Client: My target is an arrestin-like N-terminal domain-containing protein from Hyphomicrobiales. The site mixes hydrophobic strand residues with polar groups and acids, so how does a nanobody cover the one kind without stranding the other?

The target sequence is MQTVRFKAGDTLSFVGQVNVADGVQWAGRGKIRKSDGTQVADLDVSLTGDLQKWVVIEKAASETAFWPNPATPGASVELFFDYELYDPLGDTVLSSETVRVIVEYDPTRG

The starting nanobody, numbered sequentially along its chain, is EVQLVESGGGLVQAGGSLRLSCVASGIILSKGLNAWYRQPPGNERDWVATIYRKVLQYADSVKGRFTVSRDNAKNTLYLQMNSLEPEDTATYYCWDSKANIWGQGTLVTVSS

A model of the two together, with the target as the first chain:
């Protein structure tokens, strides 16, 4: 399981390499959740690239500022996200593995 | 008009270093995903490095030797290439996701 580290109130940015069919206008959707399955947010998912393709998953700082985050130095909160790439004109759906997000304490917000 | 212009290529001996530049006009590089590719003589264009916001990625063949960076004030993408090997000989291109355009390329030749 891939793990990323992040401070709430920063822009979330994740870039993953993907191998998907040329000639399909892939769309993306994603969700981020607590460990108990409670949804925290939808994620902005897009595909880009020429020759090499990337999925770009992000969320603006103004939205992540309200995400679950630790209250004390040295503490952390775990969130989990996954995403799907799908063909809006067809039936193909490609799901990602789950990514673990460790939300670290941010003293500058406190 | 939207344009990417690479520079900084040249002839260098193995073990040497070069820094490539890619100056953008008509677009803002920091709003997109930017990448370096290279095309070795007689071969297909291969991906080298990518920058998006603070996320950096590298092809395995260049990890630890090459560094991608961007100067937003100059709207310029850089590729620092250290410990160059003859296998790094190629024409290097920059690419921008927002405009989906390539530069004209800059030739790097690494002699043994």
């Amino acid at each position: 399981m891939q793990t990323v580290r992040f401070k709430a109130g920063d822009t979330l940015s994740f870039v993953g390499q993907v191998n998907v069919a040329d000639g399909v206008q892939w769309a993306g959707r994603g969700k981020i959740r607590k460990s108990d399955g409670t949804q925290v947010a939808d994620l902005d998912v897009s595909l880009t690239g020429d020759l090499q393709k990337w999925v770009v998953i992000e969320k603006a700082a103004s939205e992540t500022a309200f995400w679950p985050n630790p209250a004390t130095p040295g503490a952390s909160v775990e969130l989990f996200f996954d995403y799907e790439l799908y063909d809006p004109l067809g039936d193909t759906v490609l799901s990602s593995e789950t990514v673990r997000v460790i939300v670290e304490y941010d003293p500058t917000r406190g | 008009e939207v344009q990417l212009v690479e520079s900084g290529g040249g002839l260098v001996q193995a073990g040497g270093s070069l820094r490539l530049s890619c100056v953008a006009s008509g677009i803002i590089l920091s709003k997109g995903l930017n990448a370096w590719y290279r095309q070795p003589p007689g071969n297909e264009r291969d991906w080298v490095a990518t920058i998006y916001r603070k996320v950096l990625q590298y092809a395995d063949s260049v990890k630890g030797r090459f560094t991608v960076s961007r100067d937003n004030a100059k709207n310029t993408l850089y590729l620092q290439m250290n410990s160059l090997e003859p296998e790094d000989t190629a024409t290097y291109y920059c690419w921008d996701s927002k405009a989906n355009i390539w530069g004209q390329g800059t030739l790097v030749t690494v002699s043994s």

Consultant: Structures and outcomes here are all computed, so every effect on binding is a prediction. Initially, binder L33, W47, T50 and W95 surround target W54, while CDR2 lies along target S13, V15, V56 and E58. The framework meets the target loop around D50 and L51. The baseline for each variant is the best design so far.

Client: What happens with Y52M, K54Y and N100K in the binder?

Consultant: That variant scores below the baseline and has no reliable pose. Methionine removes the ring that covers target V15 and V56 and hydrogen-bonds to E58. The other two positions make little contact, but blame cannot be divided.

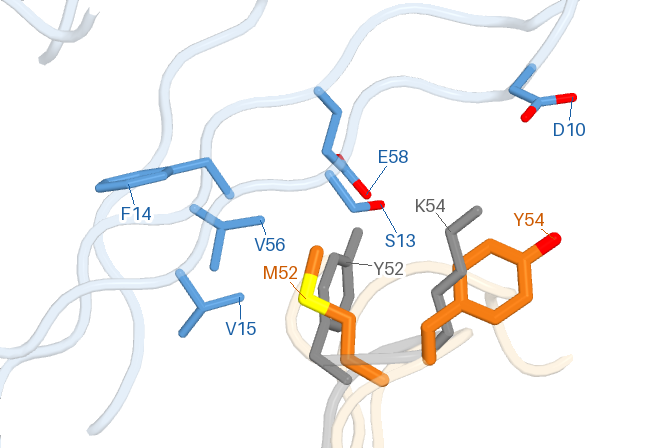
Y52M and K54Y near target V15, V56 and E58, with old side chains gray, new ones orange and target residues blue. Throughout, dashed lines are the polar contacts of just the one model drawn; the text counts only contacts that most of the models share.

Client: And R53S alone?

Consultant: It scores below the baseline, with the pose uncertain. The arginine forms a salt bridge with target E58 and contacts T11 and S13. Serine probably lacks the necessary reach and charge.

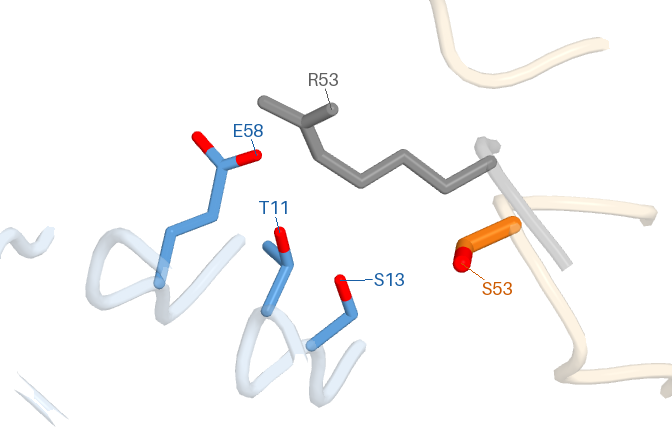
R53S beside target T11, S13 and E58.

Client: How about T50F?

Consultant: This also scores below, and no clear binding mode emerges. The threonine rests against target W54, where a phenyl ring may be too bulky.

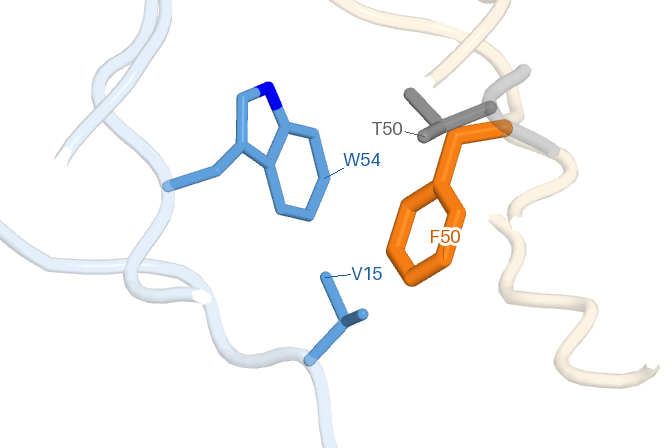
T50F with target V15 and W54.

Client: Suppose T50Y comes with R53G and N100E.

Consultant: The trio scores below the baseline, without a dependable pose. It puts a ring beside target W54, removes the bridge to E58 and adds an acid near D50. Any of these could contribute.

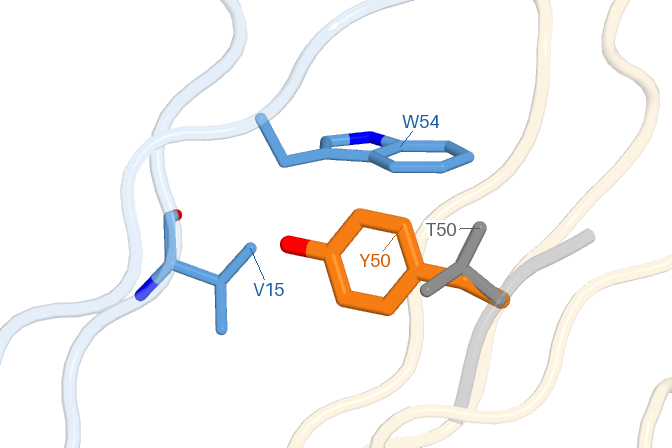
T50Y with target V15 and W54.

Client: What about L33M, Y52F and S97Q?

Consultant: Together they score below, leaving the placement unresolved. Phenylalanine lacks the hydroxyl that bonds to target E58, while the other substitutions alter side chains touching T48 and W54.

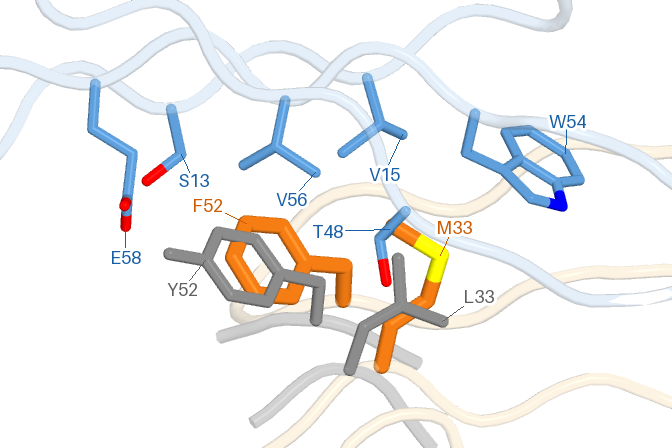
Y52F and L33M near target T48, W54, V56 and E58.

Client: L33S, K54L and V55H?

Consultant: The baseline scores above this variant, whose pose is unreliable. Binder L33 covers target T48 and W54, and V55 covers S13 and V15, so polar replacements plausibly weaken both patches.

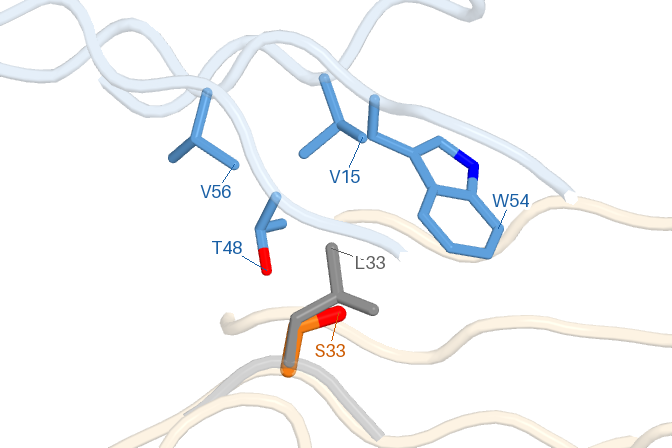
L33S, laid onto the earlier design's pose, with target T48 and W54.

Client: What does W95D do?

Consultant: It scores far above the baseline and replaces it. The tryptophan lies against target G49, D50 and W54, whereas aspartate only grazes L51 and Q52. Elsewhere, binder L33 gains target V15, binder Y37 hydrogen-bonds to target W54, and binder S97 makes a backbone-to-backbone bond with target D50. Removing the bulky ring may let its neighbors settle better.

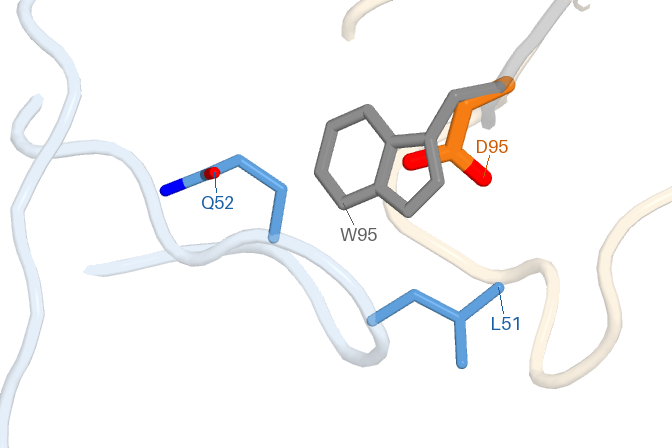
W95D near target L51 and Q52, with the old binder laid onto the new pose.

Client: Keeping D95, what about L33I, A35L and Q57F?

Consultant: That combination scores far below, with no trustworthy pose. Binder Q57 hydrogen-bonds to the backbone of target V15, which a phenyl side chain cannot do. The other two substitutions may crowd target W54, but none is isolated.

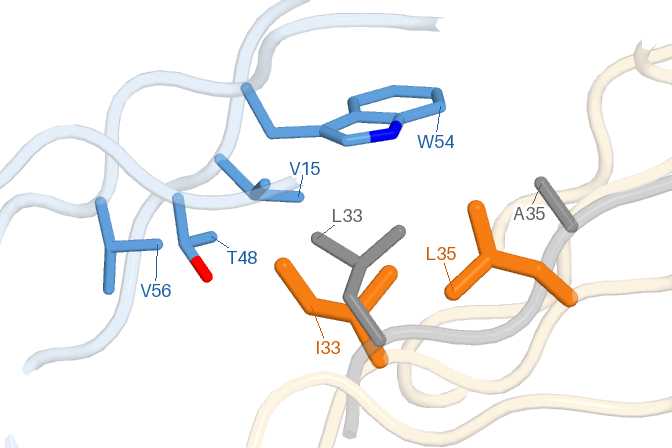
L33I and A35L near target V15 and W54.

Client: And A35G?

Consultant: Glycine scores below alanine. A faint touch on target W54 disappears and the pose shifts, gaining contacts with target L51 and E58 but losing L33's contact with target V15 and S97's backbone bond. The methyl group may help steady the arrangement.

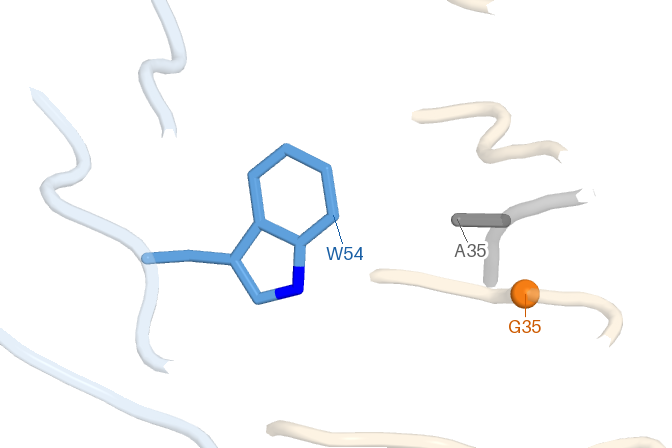
A35G beside target W54.

Client: How do T50I, V55I and S97D fare?

Consultant: They score above the baseline, and all three are carried forward. Binder I50 stays against target W54, I55 extends from target S13 to F14 and V15, and D97 trades the backbone bond for a hydrogen bond to target T48. The pose shifts, bringing binder Y37 and R45 against target L51, while Y37 swaps its bond to target W54 for one to the Q52 backbone. Broader hydrophobic coverage may help, though the credit belongs to the set.

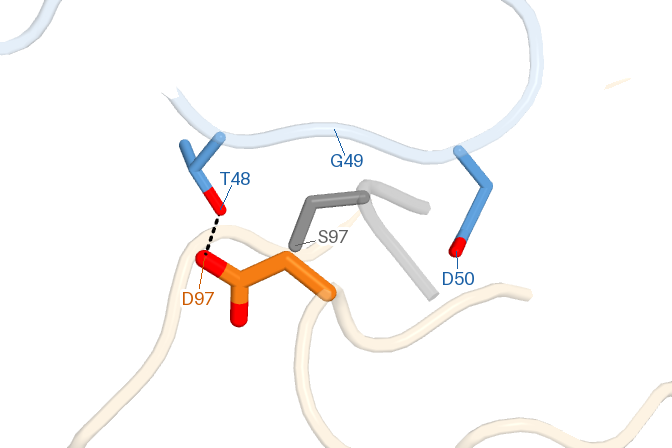
S97D with target T48, G49 and D50.

Client: What about D95E?

Consultant: It scores below the new baseline. In this pose D95 sits against target D50 despite their like charges, while glutamate hardly reaches it. Binder W102 gains a bond to target D50, but L33 loses target T48, suggesting that the longer chain disturbs the fit.

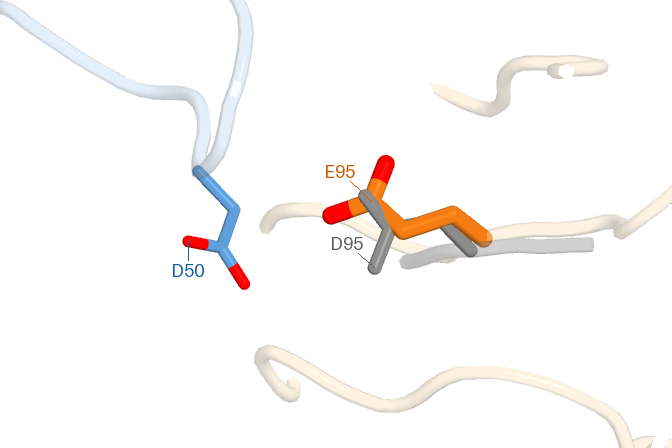
D95E beside target D50.

Client: Take L33T, Y52F and D95N together.

Consultant: They score far below the baseline. Binder T33 and N95 hydrogen-bond to target T48 and D50 respectively, but T33 leaves target W54, and F52 keeps only target V56. Binder I55 loses target S13 and F14, and Q57 loses its backbone bond. The new hydrogen bonds apparently cannot offset a loosened hold on the strands.

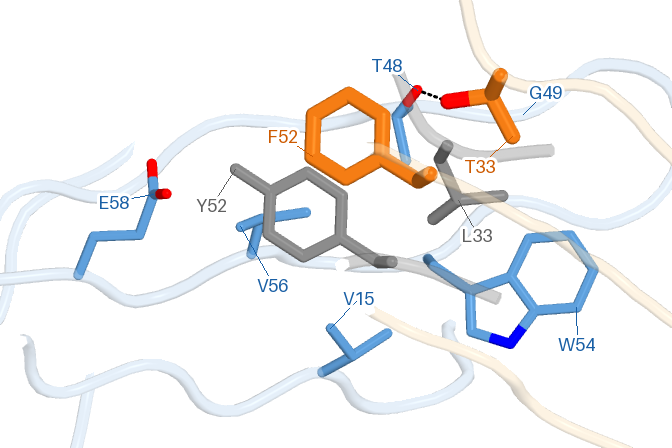
Y52F and L33T near target T48, W54, V56 and E58.

Client: And Y52E?

Consultant: Glutamate there scores below tyrosine. It bonds to target S13 and still touches V15, but gives up V56 and sits close to E58. Lost ring contact and charge repulsion are both plausible causes.

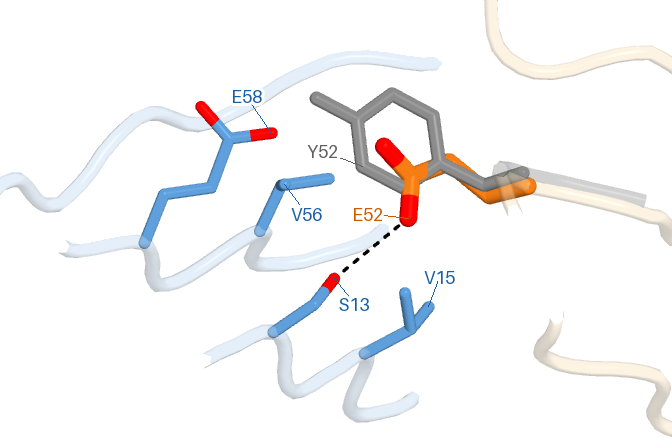
Y52E among target S13, V15, V56 and E58.

Client: What does D95N do by itself?

Consultant: It scores below the baseline. Asparagine holds no consistent target contact, and binder L33 again loses target T48. Removing a charge beside target D50 might be expected to help, and the contacts do not really explain why aspartate is preferred.

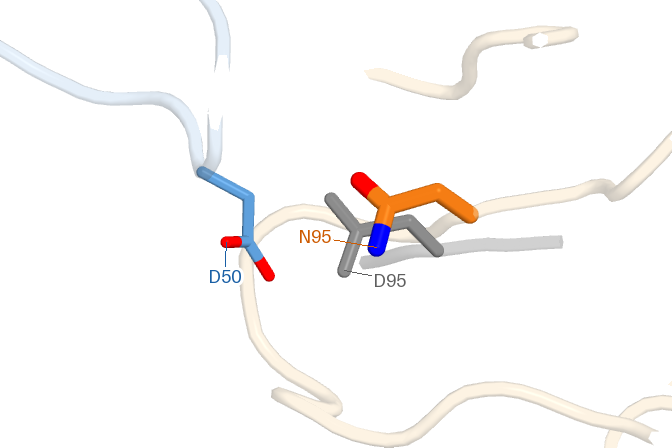
D95N beside target D50.

Client: How about L33F, R53K and D96G?

Consultant: This variant scores below as well. Binder F33 keeps target T48 and W54, and K53 keeps the bridge to target E58. G96 loses a marginal touch on target D50, and D97 exchanges packing against target T48 for a bond to the G49 backbone. These modest differences identify no culprit.

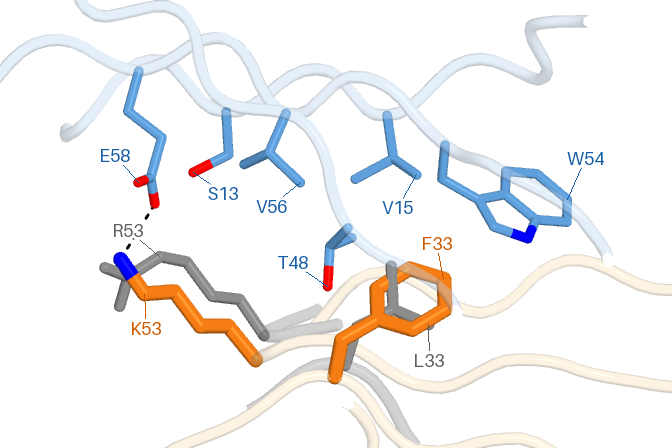
L33F and R53K near target T48, W54 and E58.

Client: And R53K alone?

Consultant: It scores about level with the baseline, which keeps arginine. Both residues bridge to target E58, so a long, positive side chain seems to suffice. That points toward L33F or D96G in the previous variant.

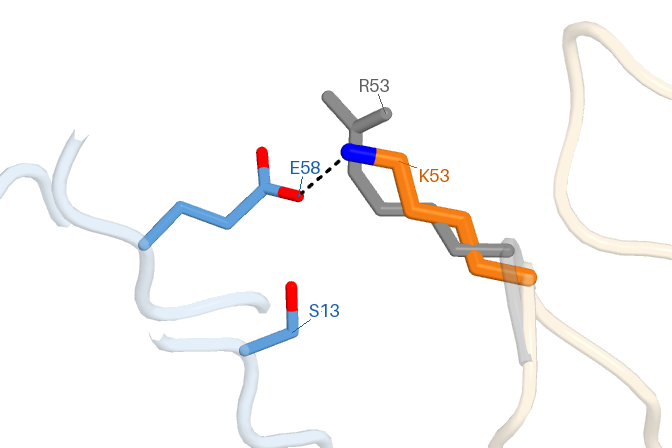
R53K with target S13 and E58.

Client: What about D97E?

Consultant: The longer acid scores below aspartate. Both touch and hydrogen-bond to target T48, so the contacts leave the difference unexplained, though extra flexibility could carry a cost.

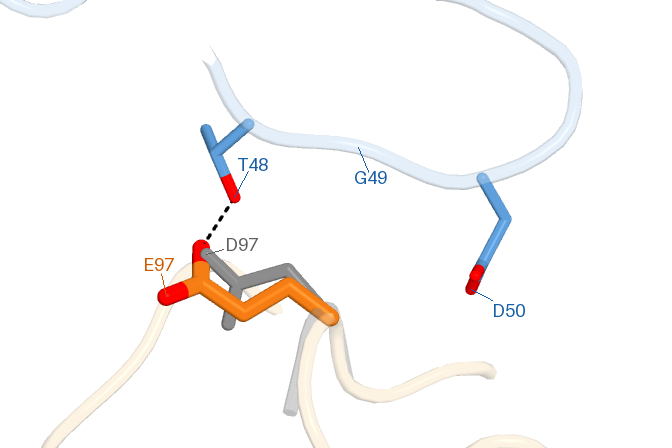
D97E with target T48, G49 and D50.

Client: And Y52W?

Consultant: Tryptophan scores above the baseline and is kept. It gives up tyrosine's contact with target V15 and hydrogen bond to E58, but lies across S13, V56 and E58. The broader ring seems to matter more than that bond.

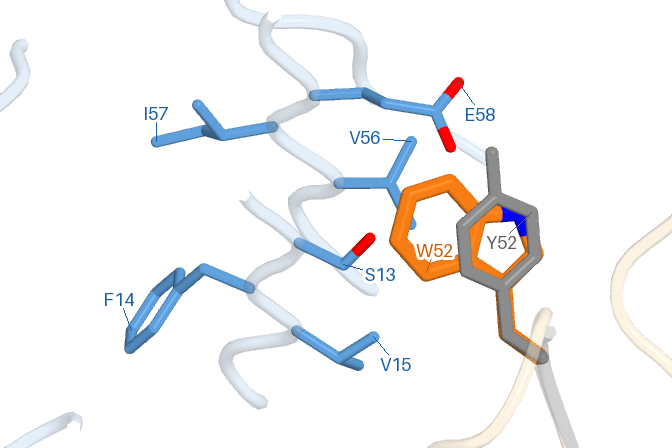
Y52W among target S13, V15, V56 and E58.

Client: Which design is best overall?

Consultant: The one carrying T50I, Y52W, V55I, W95D and S97D, which scores far above the start and has a confidently predicted interface.

Its sequence is EVQLVESGGGLVQAGGSLRLSCVASGIILSKGLNAWYRQPPGNERDWVAIIWRKILQYADSVKGRFTVSRDNAKNTLYLQMNSLEPEDTATYYCDDDKANIWGQGTLVTVSS

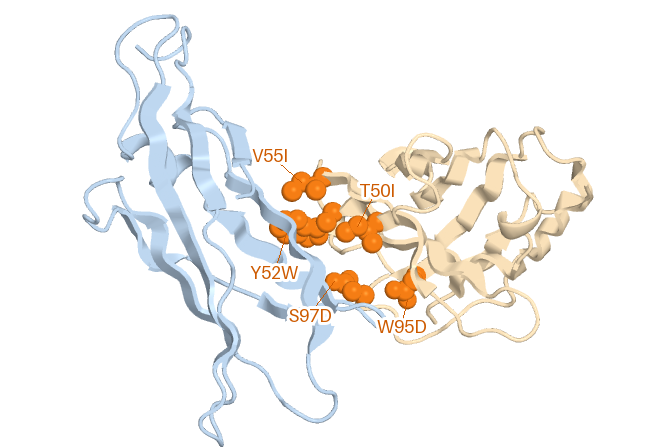
The final complex, with the target pale blue, the binder pale orange and side chains that differ from the start as orange spheres.

Client: So what does this target want from a binder?

Consultant: The predictions favor hydrophobic cover on its strands, with polar contacts alongside. Binder L33, W47 and I50 surround target W54, I55 spans target S13 to V15, and a large aromatic at binder 52 covers target V56 and E58. Arginine or lysine at binder 53 pairs with target E58. Binder Q57 and Y37 bond to the target backbone, while Y37, R45 and W102 enclose target L51, although several of these residues are never varied alone. At binder 95 and 97, beside target D50 and T48, the predictions prefer aspartate to glutamate.

They disfavor an aromatic ring at binder 50, tryptophan or asparagine at 95, an acid at 52, glycine at 35 and a short, uncharged residue at 53.